Antibody Fv variants against Heterodera gland protein G7E05

Target, the putative gland protein G7E05 from Heterodera (residues unprefixed): MYKFLFFPHFCILIKAISGLHCWNSNMILLSEMPEKGSVTVHQCPSGHQCVTANCWLGVGNYIVQKCVPDQPGARNYCKDFNNICQMGFFGMPIHCSSCKGDLCNEARN

Starting Fv (heavy chain H: and light chain L:, each numbered sequentially): VH: EVQLVQSGAEVKKPGASVKVSCEASGYTFADYFINWVRQATGQGPEWMGWMDFYLELEGYAQKFQGRVTLTGDTSISTAYMELSSLRSEDTAVYYCARTGYEDDKIILHLIGLWGRGTLVTVSS VL: DIVMTQSPSILSASVGDRVTITCRASQTNIKTLAWYQQKPAEAPKLLIYKASTLHSGVPSRFSGSGSGTEFTLTISSLQPDDFGIYYCQQFYGPLYNFGQGTKVEIK

Predicted structure:
Amino acid sequence: MYKFLFFPHFCILIKAISGLHCWNSNMILLSEMPEKGSVTVHQCPSGHQCVTANCWLGVGNYIVQKCVPDQPGARNYCKDFNNICQMGFFGMPIHCSSCKGDLCNEARN
Amino acid sequence: EVQLVQSGAEVKKPGASVKVSCEASGYTFADYFINWVRQATGQGPEWMGWMDFYLELEGYAQKFQGRVTLTGDTSISTAYMELSSLRSEDTAVYYCARTGYEDDKIILHLIGLWGRGTLVTVSS
Amino acid sequence: DIVMTQSPSILSASVGDRVTITCRASQTNIKTLAWYQQKPAEAPKLLIYKASTLHSGVPSRFSGSGSGTEFTLTISSLQPDDFGIYYCQQFYGPLYNFGQGTKVEIK
Repeated sequence: MYKFLFFPHFCILIKAISGLHCWNSNMILLSEMPEKGSVTVHQCPSGHQCVTANCWLGVGNYIVQKCVPDQPGARNYCKDFNNICQMGFFGMPIHCSSCKGDLCNEARN
Repeated sequence: EVQLVQSGAEVKKPGASVKVSCEASGYTFADYFINWVRQATGQGPEWMGWMDFYLELEGYAQKFQGRVTLTGDTSISTAYMELSSLRSEDTAVYYCARTGYEDDKIILHLIGLWGRGTLVTVSS
Repeated sequence: DIVMTQSPSILSASVGDRVTITCRASQTNIKTLAWYQQKPAEAPKLLIYKASTLHSGVPSRFSGSGSGTEFTLTISSLQPDDFGIYYCQQFYGPLYNFGQGTKVEIK
């Protein structure tokens, strides 16, 4: 489809119509063994942002990447994730952050 | 009155899927995790996974990764467990169980309130 | 994976006996350990969590101890209501595993 090389603004319009995309995963990574095919791309609903979170469990990392609602005033996703990591899983919070760019939520160590 | 009411017994053929429901009442549904545990006759309990409806987190036992899907509908306080590609060794009683109670908000290491179980029989 | 192995598998005892059940883990970093009692045709009931803390309403004749890879449940004076199957359960967040069980039966 060589005609698409001449319509860069059309690709931009499609992206704007389709909304935000985030990496999507919920997995435990043991001993540096990455899971193939476990990370997908999800189109987020309106009023959402991307999150990447990492909890060290002692034998591996619990990794979460997903669309989350824009409700920072009522709920803080990263604050609550880090609390579950520390108090619930008895782990060490490594990273949690949100972002609003397409596929901005890469996994972090 | 806090309780978990599970759907009725199921009979399935090998290769089919089953979806078991667990309706919670008497507490705020999203405040607690729901675990799923199965038990075959004469065997110990086998943890399958849990789901959190607040942060939408989930965890699966490695044995069931890829075959089990945990979901829920907070508007009707109901959790679901779907197990696919059924085999005869999947014949068991399937329990939903609430984790955590209010000592420090969420206590994930406890499985304290259990449903009465749902018998799933897989036979040809 | 963490494997939980209980011993003995079957324990025959008389009312009034002191009984001890052992649970061994394949790893040393278990975060917490719980014990459950199960009667025929019932769901398991929580007895002990955090290895040694009694759940509300559990008689004081039950006690738990241990850490690391080895844990014990002790019933100081066995009562008729204590016959049944006992399971240990590890929590290594977010993962759970149960032991295979120890049946305590009338001698």

Every structure and outcome here comes from computed predictions, not from measurements of binding.

Variant 1. H:Y54K with H:E56G gives a predicted gain over the starting design. H:Tyr54 hydrogen-bonds to Asp80 and packs against it, whereas the lysine only grazes it. Glycine at H:56 gives up both a salt bridge and a backbone hydrogen bond to Lys66. Elsewhere, H:Gln62 meets Met33 and L:Leu95 leaves Ile28. These changes, mostly lost contacts, do not explain the gain. Both swaps carry forward, and this design becomes the incumbent.

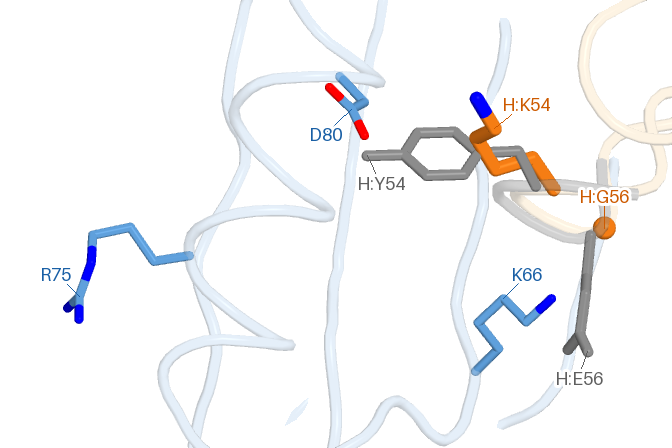
H:E56G and H:Y54K near Lys66, Arg75 and Asp80, with old side chains in gray, new ones in orange and target residues in blue. Here and below, any dashes link polar atoms that lie close in one sampled model; only those that persist from model to model count as bonds in the text.

Variant 2. H:F33Y, H:L55H and H:G56Y are predicted to impair binding severely. H:Leu55 lies against Tyr77, Asp80, Phe81 and Ile84, with backbone hydrogen bonds to Lys66 and Tyr77; histidine keeps only the Asp80 contact. H:Tyr33 still touches Ile84, and H:Tyr56 adds a backbone hydrogen bond to Lys66 and reaches Pro69, but the pose shifts. A polar ring probably suits this largely hydrophobic helical face poorly, although its effect is not isolated.

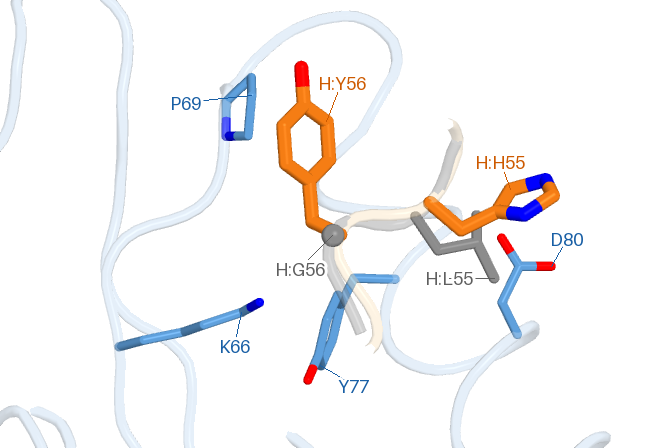
H:L55H and H:G56Y beside Lys66, Pro69, Tyr77 and Asp80, with the old binder laid onto the new pose.

Variant 3. Combining H:L55I, H:L57I and L:G93A brings a large predicted loss. H:Ile55 keeps the leucine's partners, while H:Ile57 holds Tyr62 and Val64 but loses Phe81. L:Ala93 settles against Phe89, and H:Glu58 stops packing against Asn26. Isoleucine branches closer to the backbone than leucine, so shape may matter here as well as hydrophobicity. The incumbent stays.

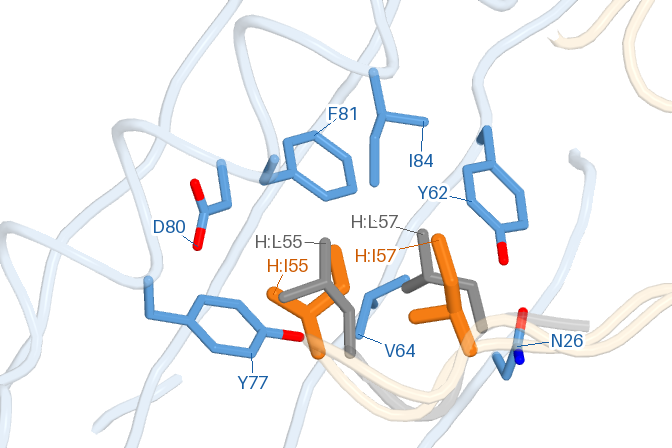
H:L55I and H:L57I among Tyr62, Val64, Tyr77, Phe81 and Ile84.

Variant 4. L:P94A alone is predicted to improve binding. Proline contacts Ile28, Leu57 and Phe89, and alanine retains the latter two. L:Lys31 also loses its hydrogen bond to the Phe90 backbone, and L:Phe91 comes away from Gly88 and Phe90. The contacts offer no clear cause; perhaps a smaller, less constrained residue lets CDR-L3 sit more comfortably. The swap joins the incumbent.

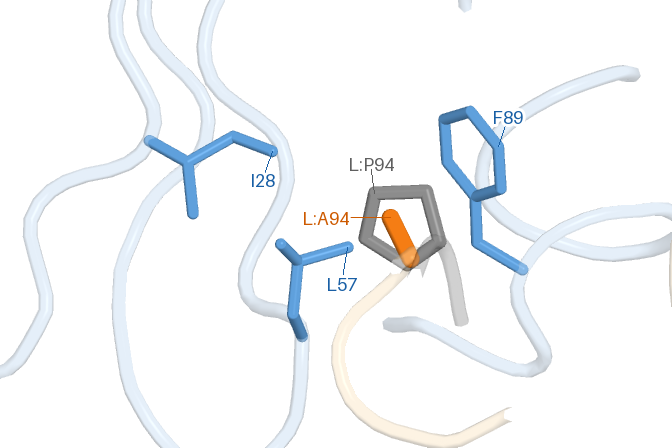
L:P94A next to Ile28, Leu57 and Phe89.

Variant 5. H:W50Y, L:Y92E and L:A94L are expected to hurt badly. H:Trp50 spans Tyr62 and Phe89, whereas tyrosine hydrogen-bonds to Tyr62 and no longer reaches Phe89. L:Glu92 only brushes Val59, where the tyrosine rested, and L:Leu94 keeps Phe89 while trading Leu57 for Ile28 and Tyr62. Losing the broad indole ring is one plausible cause and added bulk at L:94 another.

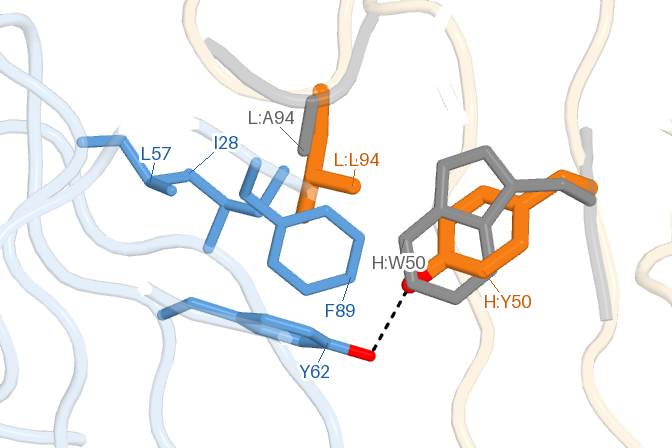
L:A94L and H:W50Y with Ile28, Leu57, Tyr62 and Phe89.

Variant 6. H:E58R, L:Y92M and L:L95T leave predicted binding about unchanged. H:Arg58 stops packing against Asn26 but preserves the backbone hydrogen bonds to Asn26 and Tyr62, which may be why the charge reversal is tolerated. L:Met92 takes over the Val59 contact, and L:Thr95 stays as peripheral as the leucine. None of the swaps is kept.

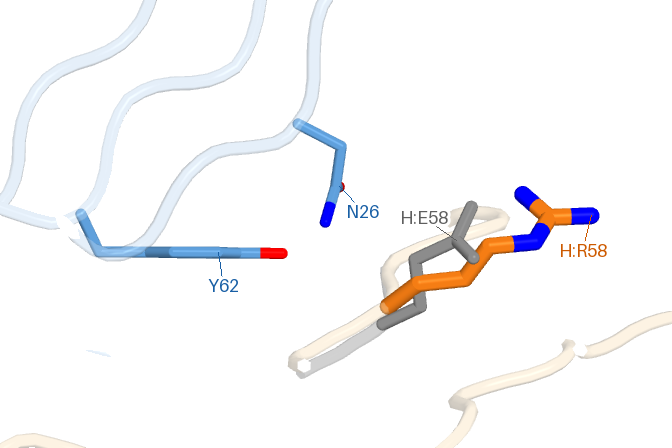
H:E58R alongside Asn26 and Tyr62.

Variant 7. The pair H:G59N and L:Y92I is predicted to be roughly neutral. Asparagine rests on Ile28, which glycine scarcely reached, while L:Ile92 lets go of Val59 and L:Ala94 loses Leu57. These changes may offset one another, or each may matter little. The incumbent stands.

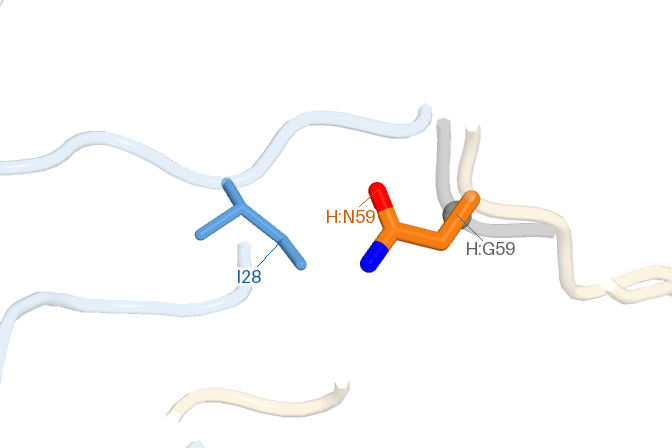
H:G59N beside Ile28.

Variant 8. H:L55F, L:T32F and L:A94L produce a steep predicted loss. H:Phe55 touches Asp80 and Ile84 but forfeits the packing on Tyr77 and Phe81 and the backbone hydrogen bonds. L:Phe32 loses the threonine's contact with Phe90. L:Leu94 adds Tyr62, while L:Phe91 parts from Phe89. As with histidine, a ring seems a poor fit at H:55, though any of these enlargements could contribute.

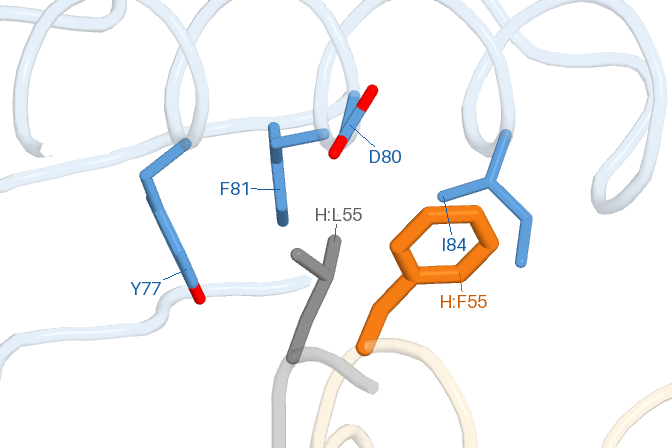
H:L55F with Tyr77, Asp80, Phe81 and Ile84.

Variant 9. L:G93I with L:L95V is expected to hurt. Isoleucine packs against Leu57 and Val59, which glycine only skimmed, but L:Tyr92 loses Val59 and L:Ala94 loses Leu57. L:Val95 lacks even the leucine's faint contacts. The bulkier residue at L:93 may simply be displacing its neighbours from the target.

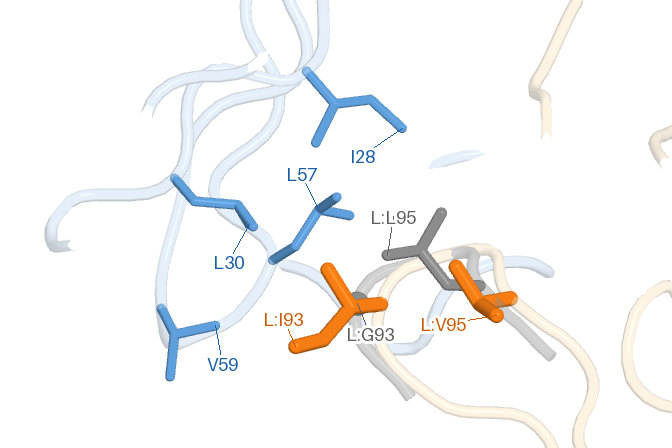
L:G93I and L:L95V near Ile28, Leu30, Leu57 and Val59.

Variant 10. Together, H:L57V, H:G59S and L:T32I are predicted to impair binding. H:Val57 keeps Tyr62 and Val64 and picks up Asn26, but falls short of Phe81. Next door, H:Glu58 loses its packing on Asn26 and its backbone hydrogen bond to Tyr62. H:Ser59 and L:Ile32 repeat their predecessors' contacts, so suspicion falls on H:57, where a beta-branched residue again misses Phe81.

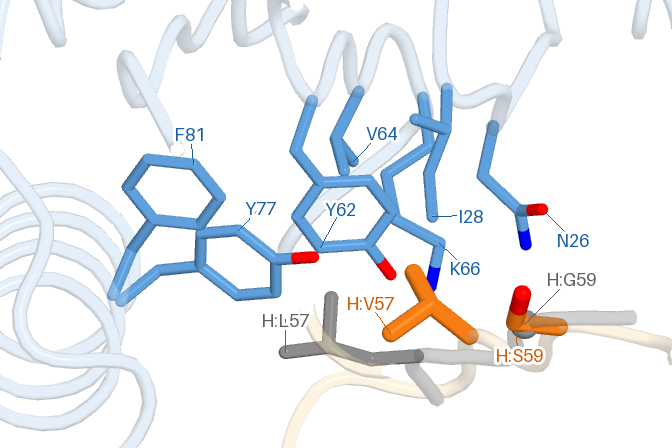
H:L57V and H:G59S among Asn26, Ile28, Tyr62, Val64 and Phe81.

Variant 11. L:G93A and L:L95R make no appreciable difference to predicted binding. Alanine firms up the contact with Leu57, and arginine replaces glancing contacts at Ile28 and Leu30 with a salt bridge to Glu35. A backbone hydrogen bond to Asn26 passes from H:Glu58 to H:Gly56. The salt bridge may only repay the cost of stripping water from its charges. Neither swap is adopted.

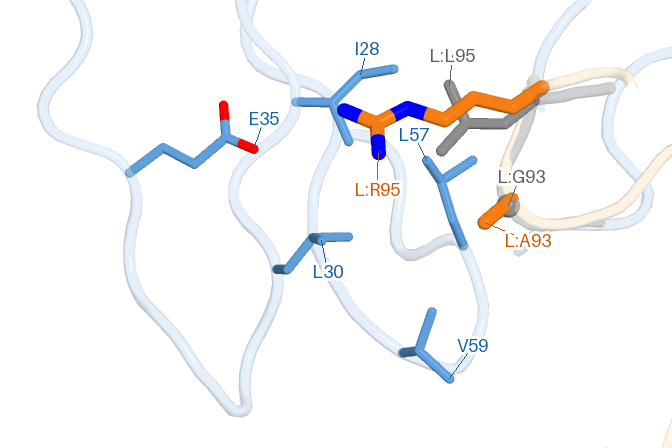
L:G93A and L:L95R with Ile28, Leu30, Glu35, Leu57 and Val59.

Variant 12. H:W50S, L:F91Y and L:Y92R amount to a large predicted loss. In the incumbent, these positions cover Tyr62, Phe89 and Val59. The variant cannot be placed reliably on the target, so its contacts are unknown. Cutting tryptophan down to serine probably removes important hydrophobic surface, but the light-chain swaps may share the blame.

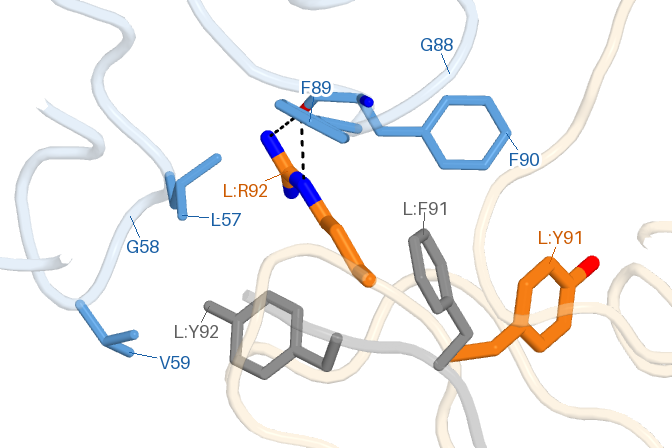
L:Y92R and L:F91Y shown with Leu57, Val59, Phe89 and Phe90.

Variant 13. H:W50L, H:L57S and H:E58T are expected to hurt severely. The original residues contact Asn26, Tyr62, Val64, Phe81 and Phe89, and with their replacements no dependable binding geometry emerges. Shrinking both H:Trp50 and H:Leu57 plausibly leaves too little nonpolar surface around Tyr62. The incumbent is unchanged.

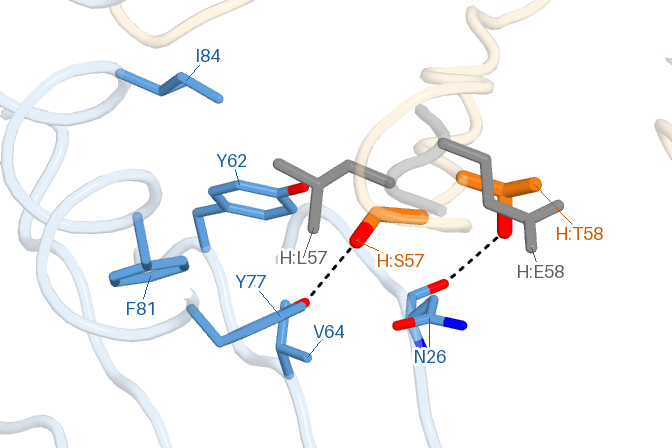
H:L57S and H:E58T shown with Asn26, Tyr62, Val64 and Phe81.

Variant 14. On its own, L:G93A is predicted to bind about as well as the incumbent. The added methyl group turns a light touch on Leu57 into steady packing, with no evident benefit, and the swap is not kept. This tolerance suggests that the loss in variant 3 stems from one or both heavy-chain isoleucines, although L:94 is still proline there.

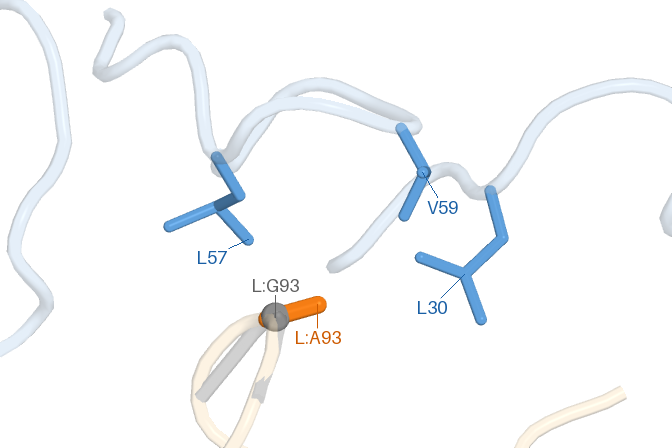
L:G93A near Leu30, Leu57 and Val59.

Variant 15. H:D52Y, H:L108P and L:G93A are expected to help. H:Asp52 has no stable partner on the target, whereas tyrosine lies against Ile84, which H:Leu55 now releases. H:Pro108 keeps the leucine's contacts with Gly88 and Phe89, and L:Ala93 meets Leu57. Since the alanine is neutral alone, the gain probably involves aromatic cover for Ile84, a stiffer CDR-H3, or both. All three swaps enter the incumbent.

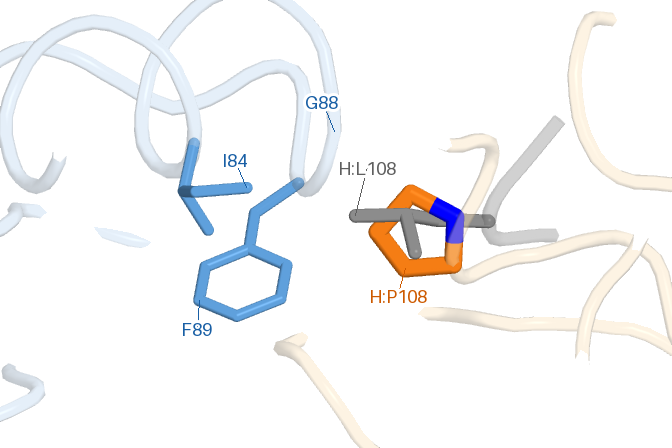
H:L108P beside Ile84, Gly88 and Phe89.

Variant 16. H:Y52R, H:P108G and L:N29D are predicted to impair binding sharply. H:Arg52 still reaches Ile84, but H:Gly108 loses Gly88 and Phe89, and L:Asp29 drops a marginal contact with Phe90. Nearby, H:Phe33 leaves Ile84, H:Leu55 leaves Phe81, and H:Leu57 trades Val64 for Ile84. Glycine removes nonpolar surface and may loosen the loop, though the new charges could also be responsible.

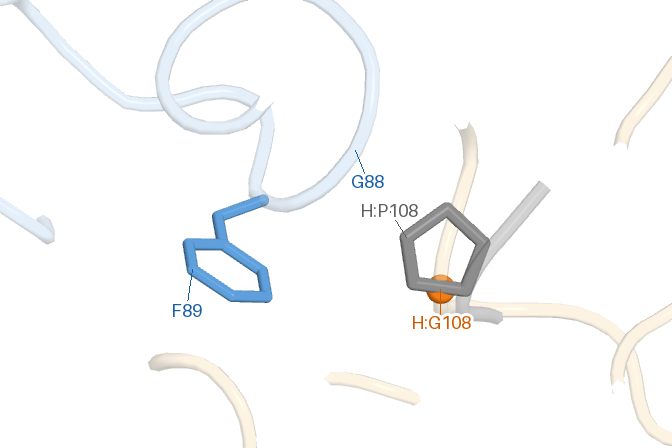
H:P108G with Gly88 and Phe89.

The best design overall is variant 15, a large predicted gain over the start with a confidently modelled interface. It carries H:D52Y, H:Y54K, H:E56G, H:L108P, L:G93A and L:P94A.

Final sequence: VH: EVQLVQSGAEVKKPGASVKVSCEASGYTFADYFINWVRQATGQGPEWMGWMYFKLGLEGYAQKFQGRVTLTGDTSISTAYMELSSLRSEDTAVYYCARTGYEDDKIIPHLIGLWGRGTLVTVSS VL: DIVMTQSPSILSASVGDRVTITCRASQTNIKTLAWYQQKPAEAPKLLIYKASTLHSGVPSRFSGSGSGTEFTLTISSLQPDDFGIYYCQQFYAALYNFGQGTKVEIK

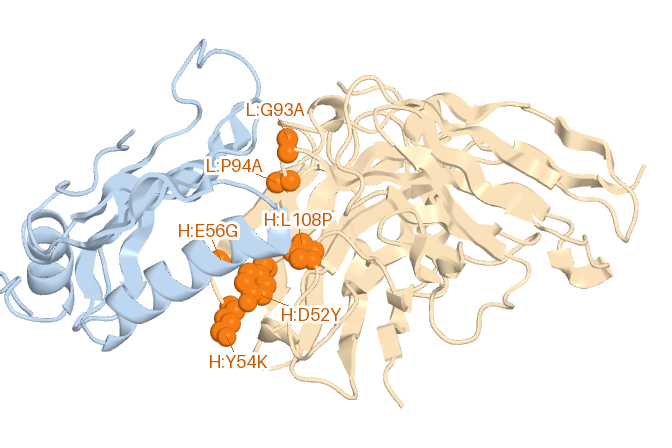
The whole final complex, with the target in pale blue, the binder in pale orange and side chains that differ from the start as orange spheres.

The predictions favor a binder that fits closely over this target's aromatic and aliphatic residues. CDR-H2 carries much of the interface: tryptophan at H:50 spans Tyr62 and Phe89, leucine at H:55 covers Tyr77 and Phe81, and leucine at H:57 links Tyr62 and Val64 to Phe81. Backbone hydrogen bonds at H:55 and H:58 support this packing. Tyrosine at H:52 over Ile84 and proline at H:108 against Gly88 and Phe89 are favored in combination. In the light chain, alanine is preferred to proline at L:94, where it joins L:Phe91 on Phe89, while L:Lys31 and L:Thr32 border Phe90.

The predictions disfavor designs with rings at H:55, beta-branched or small residues at H:57, anything smaller than tryptophan at H:50, glycine at H:108, or extra bulk at L:32, L:93 and L:94, though each of these warnings rests on combined swaps. Salt bridges appear secondary, since the one to Lys66 is dispensable and the one to Glu35 brings no evident gain. Nonpolar side chains of the right shape seem to count for more than added contacts alone.